The surface we are looking at belongs to a bacterial isoprenyl transferase. It is built almost entirely from helices, with hydrophobic side chains lying among small polar ones and a few exposed charges. A nanobody covers it, mostly with its CDR3 loop.

Here is the target: MTILPKHVAVIMDGNGRWAQAHGHPRIYGHTVGTEKVEEIIRAAADTGIRYLTLYAFSKENWQRPKAEVNFLMSLLSSYLDKKAQLFITEGLVFRTIGRTEDLPKPIREKMGRLAEQTRHHKGMTVIFAVSYSSRLEIADACRKIACDVRDGKLKAEDITEKTVAGYLDTADIPDPDLLIRTSGEMRISNYLLWQISYAELYFTEKYWPEFGREDFMKALEEYQNRERRFGKTEAQAGAAAIAARQSAAKKPHGEGER

And here is the starting nanobody: QVQLVESGGGSVQAGGSLRLSCAASGSISSFRLLAWFRQAPGKGREGVAVINGGTIYADAVKGRFTISQDNAKNTLYLQMNSLKPEDTAMYYCAADNIELLEDLGGLDLLIDYWGQGTQVTVSS

Predicted structure:
Amino acid sequence: MTILPKHVAVIMDGNGRWAQAHGHPRIYGHTVGTEKVEEIIRAAADTGIRYLTLYAFSKENWQRPKAEVNFLMSLLSSYLDKKAQLFITEGLVFRTIGRTEDLPKPIREKMGRLAEQTRHHKGMTVIFAVSYSSRLEIADACRKIACDVRDGKLKAEDITEKTVAGYLDTADIPDPDLLIRTSGEMRISNYLLWQISYAELYFTEKYWPEFGREDFMKALEEYQNRERRFGKTEAQAGAAAIAARQSAAKKPHGEGER
Amino acid sequence: QVQLVESGGGSVQAGGSLRLSCAASGSISSFRLLAWFRQAPGKGREGVAVINGGTIYADAVKGRFTISQDNAKNTLYLQMNSLKPEDTAMYYCAADNIELLEDLGGLDLLIDYWGQGTQVTVSS
Repeated sequence: MTILPKHVAVIMDGNGRWAQAHGHPRIYGHTVGTEKVEEIIRAAADTGIRYLTLYAFSKENWQRPKAEVNFLMSLLSSYLDKKAQLFITEGLVFRTIGRTEDLPKPIREKMGRLAEQTRHHKGMTVIFAVSYSSRLEIADACRKIACDVRDGKLKAEDITEKTVAGYLDTADIPDPDLLIRTSGEMRISNYLLWQISYAELYFTEKYWPEFGREDFMKALEEYQNRERRFGKTEAQAGAAAIAARQSAAKKPHGEGER
Repeated sequence: QVQLVESGGGSVQAGGSLRLSCAASGSISSFRLLAWFRQAPGKGREGVAVINGGTIYADAVKGRFTISQDNAKNTLYLQMNSLKPEDTAMYYCAADNIELLEDLGGLDLLIDYWGQGTQVTVSS
């Protein structure tokens, strides 16, 4: 592939529905989905992607049944205990975004240690969005800006798009070029609302436990095809638009679930 | 690689007692988590008792079962008293290097090291 996204963002959806479709409790789907995370991290790193952001746990996910939330916390803790070595051996950078203070103290400490151990690595940066809400992130940025204006650190008339971006959790991370969502749902779910303004959106019917290296490579190929089309002449683009209108728009299948 | 082997299962009448043992090929003191699980016919595998800094018991066995370890003998035990027919199950020894944060729900899905199990049958 000659045109690659620098930053890929992923909504890993469909674990629960996949498990239920296979006669298993919903929490079983989360364990299988966690195994898939390593496969996709390796696929992205091998391809030369520089940033991979994974929607691991939304702020809204706290509203799930307590037993499921407790299991997801234990699963995350277990992942950090067992899979942190991947980041060491592969030279990956580990980072988090979101309200990590909402997480149990042992998990916060494990994430902090891994982030510090890996901060100077040269490989791909993997960002886990945990207890994350884009709307809350933007509100927090607004509050911080307001405080800095009040304190004379910033003039209101100097606020630009770059200013706002500089107050987000992703201030030192380039915006995603490609957003992938599994499980057939075609929506954003409060994920990186500011940052994805120019991202290509890729939706697949596969549930996350079914989304492997081949599927990830297909998403990258589609990204490359879209980028090539932007370079075509207006006549070629016009012909492609007519053909695409004659085809049915891709529709979501089933309901997404994490 | 650690191997876990259970023993001490068998048949007993309700109200009786059994002690299960689990021998390890490696040092059990090196694990953060040591546990007993059980699986009754037609049911999922459920946590019974766990050592992870402290001890945690399933509600159904509290006050009747005691988990313990003897590092010198490299053995994990489950003392089962006042046995009931609903305790009939295959009992599994388990170990891992994870930290248990919450209750026992779904813990079986997180554990890597398992014994082959020992049958406990409690007749009414």

Nothing here is measured: the structures and the effects on binding are all computed predictions. Numbering runs sequentially along each chain, without an antibody scheme.

At the start, binder L109 and L110 lie around target F71, and binder L101 rests against target S77, P106 and I107. The target's charges find partners too: K82 pairs with binder D96 and D112, D81 with binder R32, and K110 with binder E99. Each round changes the best design so far, which we call the baseline, and is compared with it.

## Round 1: position 106

We begin in CDR3 with G to Y at position 106, and predicted binding stays about the same. The glycine only grazes target I27 and F71, whereas the tyrosine ring lies against them. That extra contact brings no clear benefit here, so the starting design remains the baseline.

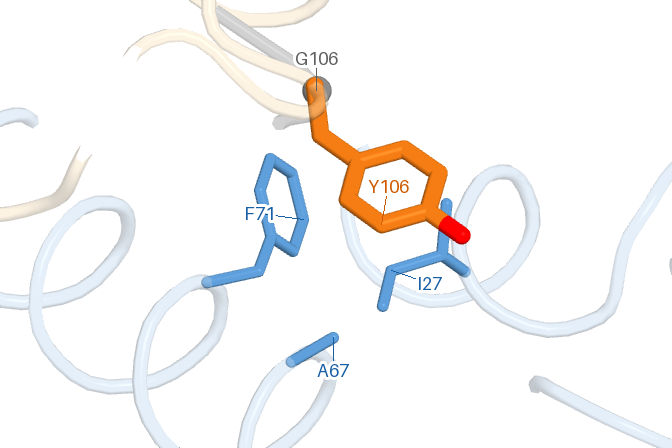
G to Y at position 106 beside target I27, A67 and F71, with the old side chain gray, the new one orange and target residues blue. Dashes in these pictures mark polar contacts in a single prediction; a bond that most other predictions lack is treated as absent in the text.

## Round 2: position 102

With E to Y at position 102, also in CDR3, the nanobody is predicted to bind much more tightly. Glutamate leans on target N70; tyrosine keeps that contact and reaches target M73 as well. Aromatic rings pair well with methionine, which may explain the gain. Y102 joins the baseline.

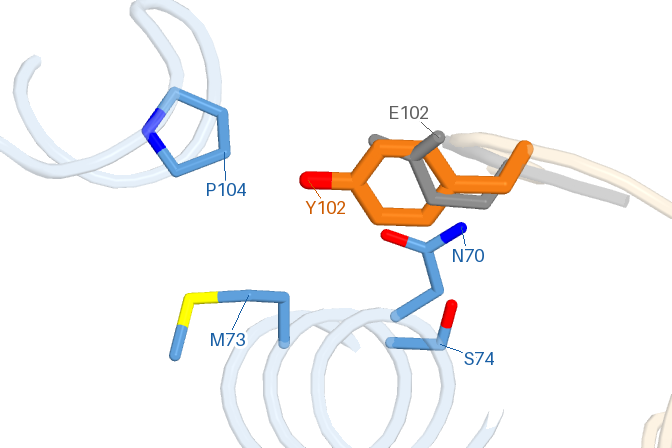
E to Y at position 102, with target N70, M73, S74 and P104.

## Round 3: position 110

Next comes L to V at position 110, which is predicted to bind much more weakly. This CDR3 leucine nestles among target F71, S74 and L75, and its backbone hydrogen-bonds to target K82. Valine may be too short for the space, but the variant cannot be placed reliably, so its contacts are unknown. We keep leucine.

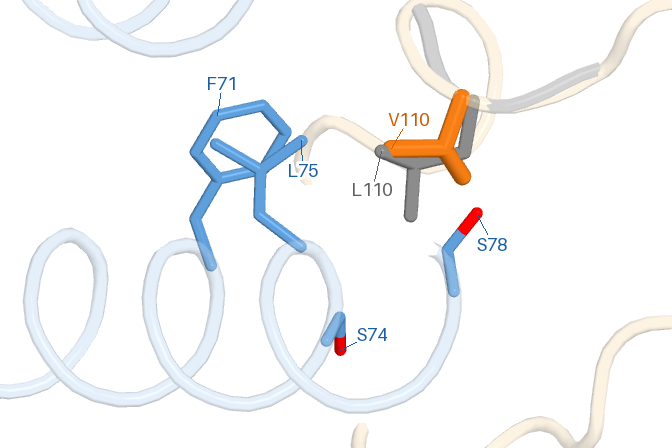
L to V at position 110, with target F71, S74, L75 and S78.

## Round 4: position 112

Changing D to W at position 112 makes predicted binding far weaker. The CDR3 aspartate forms a salt bridge with target K82, which a bulky, neutral tryptophan cannot reproduce. Losing that charge pair is a plausible cause, though we have no trustworthy structure of the variant. Aspartate stays.

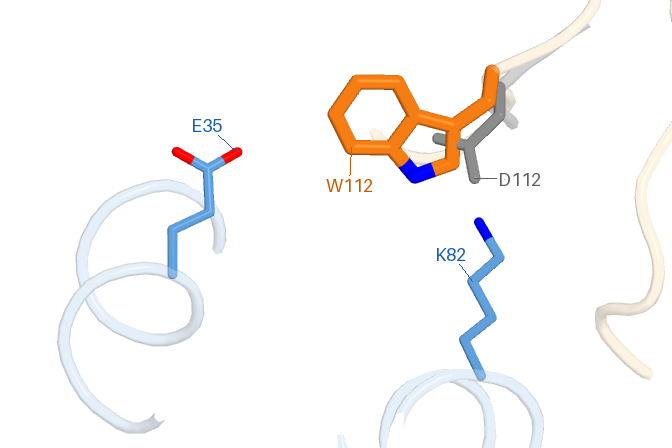
D to W at position 112, with the variant laid onto the baseline's pose near target E35 and K82.

## Round 5: position 106

We return to G to Y at position 106, now with binder Y102 present, and the design is predicted to bind more tightly. As before, the ring turns a glancing contact with target I27 and F71 into proper packing. The benefit seems to depend on the residue at binder position 102, although the contacts don't show why. Binder L109 gives up its contact with target I27, and Y106 enters the baseline.

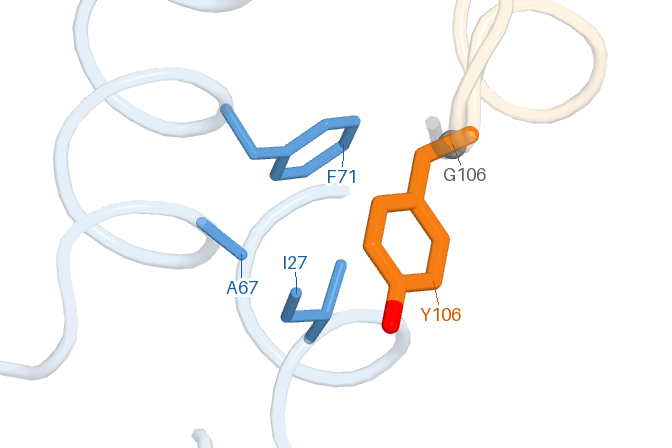
G to Y at position 106, shown with target I27, A67 and F71.

## Round 6: position 105

Next door, G to E at position 105 leaves predicted binding essentially unchanged. Glycine has no lasting contact with the target, and glutamate merely brushes target A67, which offers nothing for a charge to pair with. The baseline keeps its glycine.

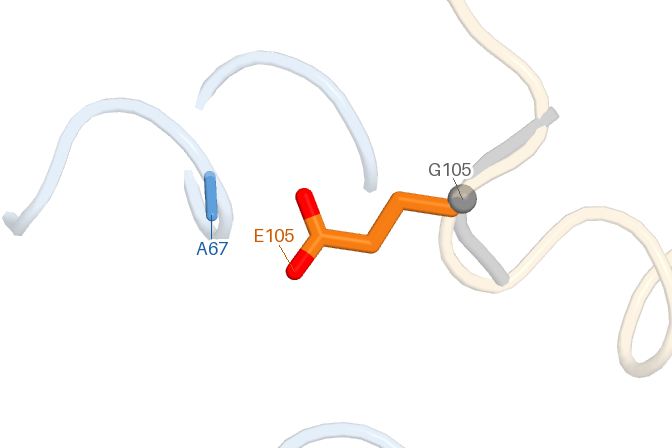
G to E at position 105, near target A67.

## Round 7: position 32

Over in CDR1, R to K at position 32 is predicted to bind about as tightly as the baseline. Arginine makes a salt bridge with target D81 but also sits near the positive charge of target K110. Lysine only skims D81 and escapes that repulsion, so the effects may cancel. We stay with arginine.

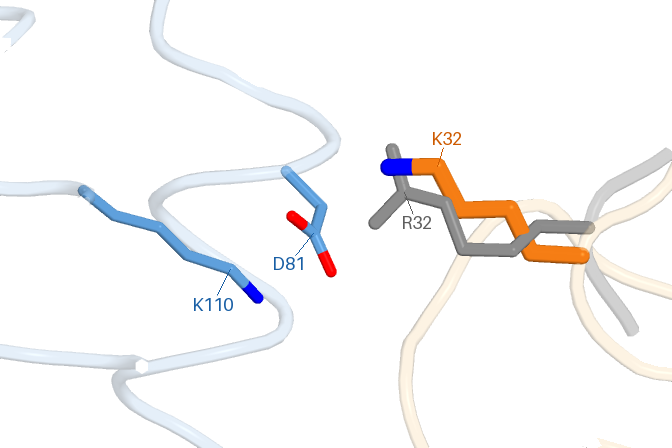
R to K at position 32, with target D81 and K110.

## Round 8: position 109

Back in CDR3, L to I at position 109 gives a design predicted to bind more weakly. Leucine spans target Y28, T31 and F71, while isoleucine holds only F71. These side chains are the same size, so shape is the likely issue: isoleucine branches closer to the backbone. Leucine remains.

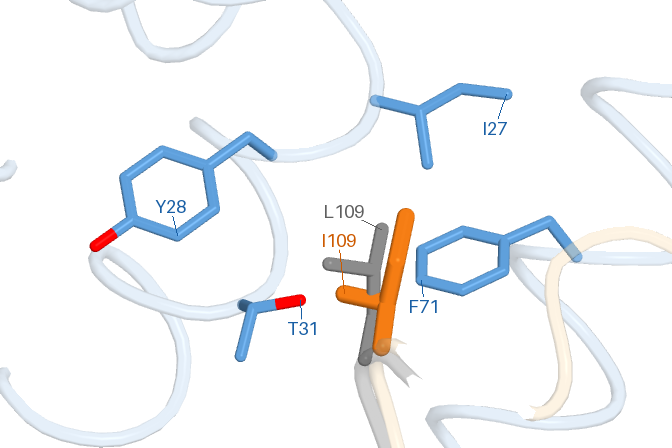
L to I at position 109, with target I27, Y28, T31 and F71.

## Round 9: position 102

For Y to S at position 102, the prediction is weaker binding. Serine gains a hydrogen bond to target S74 but loses the ring's packing against target N70 and M73. A small polar contact apparently cannot replace that broad surface, and we keep tyrosine.

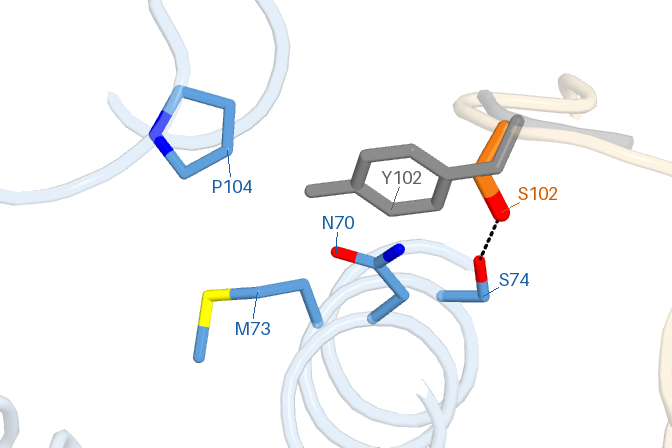
Y to S at position 102, with target N70, M73, S74 and P104.

## Round 10: position 102

What about Y to L at position 102? This variant is predicted to bind more weakly. Leucine retains target N70 but misses M73. Its neighbor, binder L101, rearranges, leaving target S77 and picking up M73, S74 and P104. Being hydrophobic seems insufficient at position 102, and the baseline stands.

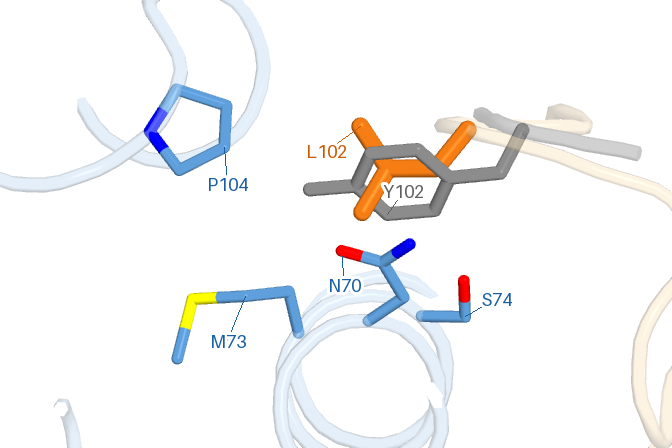
Y to L at position 102, beside target N70, M73, S74 and P104.

## Round 11: position 101

After L to V at position 101, the nanobody is predicted to bind far more weakly. Leucine reaches target S77, P106 and I107; valine loses these and settles on target P104, which binder Y102 now touches too. The shorter side chain probably cannot reach the same hydrophobic spot. We retain leucine.

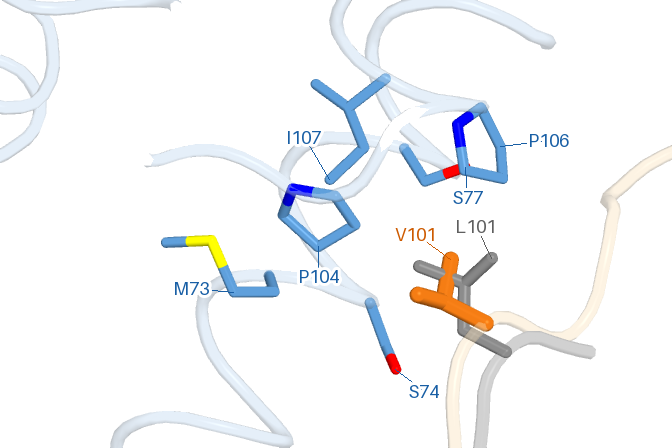
L to V at position 101, with target residues including S77, P104, P106 and I107.

## Round 12: positions 52, 105 and 106

Three changes arrive together: N to Q at position 52, G to E at position 105, and Y to F at position 106. The combination is predicted to bind more tightly, and all three pass into the baseline.

Position 52, in CDR2, makes no persistent target contact with either residue. Binder E105 again just brushes target A67. Binder F106 lies against target I27 and F71, as the tyrosine does. Dropping the hydroxyl might suit those nonpolar neighbors, but the contacts hardly change and we cannot credit any single substitution. The glutamate alone makes no clear difference in round 6.

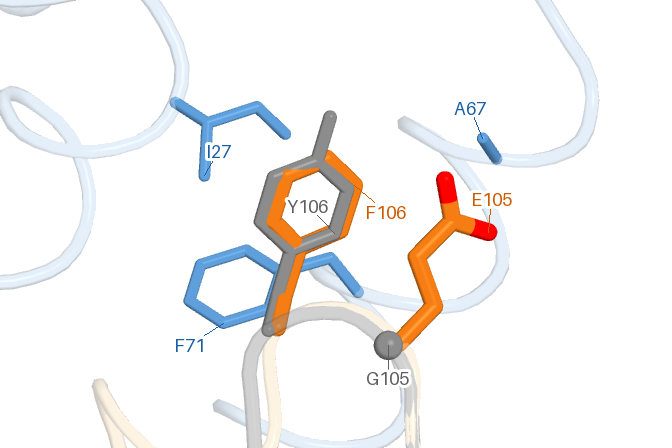
Y to F at position 106 and G to E at position 105, with target I27, A67 and F71.

## Round 13: position 101

Now take L to F at position 101: predicted binding is much weaker. The ring loses leucine's hold on target S77, P106 and I107 and only grazes S74. Binder E99 and L100 gain contacts, but binder I98 comes off target K82 and binder Y102 off target M73. This suggests that the larger side chain fits poorly and displaces the loop. Leucine stays.

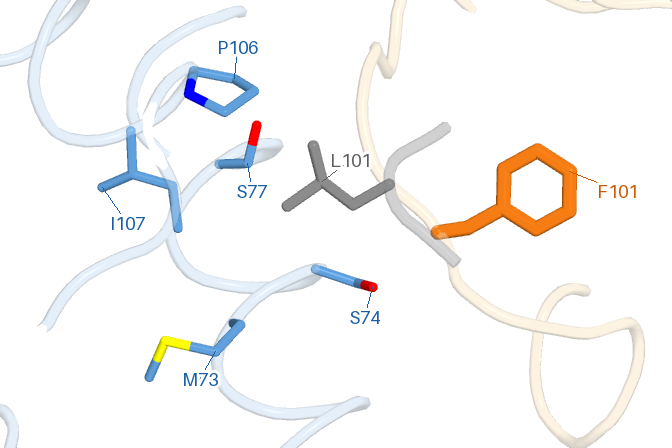
L to F at position 101, with target M73, S74, S77, P106 and I107.

## Round 14: position 98

A design with I to Y at position 98, in CDR3, is predicted to bind much more weakly. Isoleucine rests on target S78 and K82. Tyrosine leaves K82 and lies along target S74, S77 and S78, hydrogen-bonding to S74. Meanwhile binder D96 presses against target K82, and binder E99 comes near the like charge of target D81. That repulsion and the altered packing may outweigh the new contacts. We keep isoleucine.

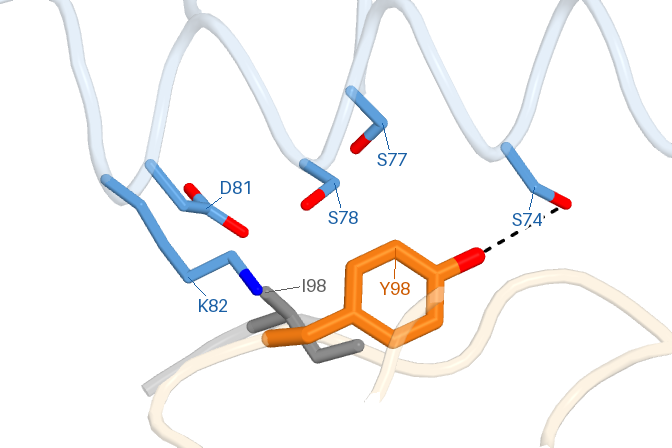
I to Y at position 98, with target S74, S77, S78, D81 and K82.

## Round 15: position 102

With Y to R at position 102, binding is expected to weaken sharply. Arginine keeps target N70 but leaves target M73 to binder L101. Binder R32 is no longer close to target K110, yet that relief apparently doesn't compensate. A flexible, charged chain seems a poor substitute for the ring, so tyrosine remains.

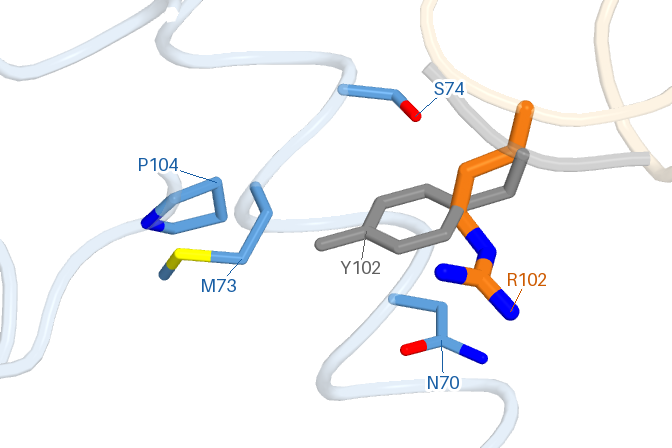
Y to R at position 102, near target N70, M73, S74 and P104.

## Round 16: position 96

Changing D to P at position 96, early in CDR3, yields a variant predicted to bind far more weakly. Proline cannot make aspartate's salt bridge with target K82, and it also constrains the backbone. Either could matter; without a dependable placement of the variant, we cannot separate them. The baseline keeps aspartate.

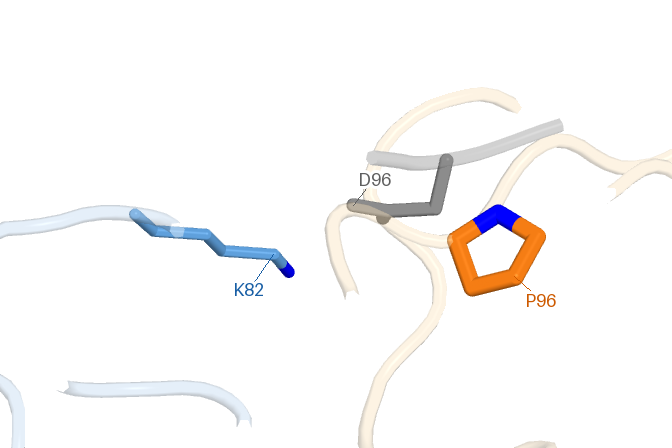
D to P at position 96, with the variant laid onto the baseline's pose near target K82.

## The resulting design

The best design is the baseline from round 12, carrying Q52, Y102, E105 and F106. It is predicted to bind much more tightly than the starting nanobody, and its interface is modelled with confidence.

Its sequence is: QVQLVESGGGSVQAGGSLRLSCAASGSISSFRLLAWFRQAPGKGREGVAVIQGGTIYADAVKGRFTISQDNAKNTLYLQMNSLKPEDTAMYYCAADNIELLYDLEFLDLLIDYWGQGTQVTVSS

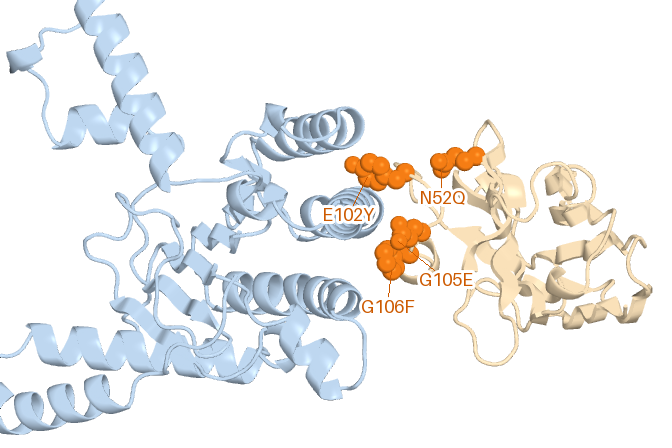
The whole final complex, with the target pale blue, the binder pale orange and the side chains that differ from the start as orange spheres.

So what does this target want? The predictions favor a CDR3 with aromatic rings in two places. At binder position 102 that means tyrosine, the only residue tried there that reaches target M73 as well as N70. At binder position 106 it means tyrosine or phenylalanine against target I27 and F71, a benefit seen only with Y102 present.

Around those rings, the predictions favor closely fitting aliphatic side chains on the binder: I98 against target S78 and K82, L101 against target S77, P106 and I107, and L109 and L110 around target F71. They also favor keeping binder D96 and D112 paired with target K82, although only drastic replacements are tried there. Binder positions 32 and 105 look more tolerant, and the separate contributions of binder Q52 and E99 remain untested.

What they disfavor is removing those aspartates, trading those leucines for side chains that branch next to the backbone, putting rings at binder positions 98 or 101, or taking the ring away from position 102.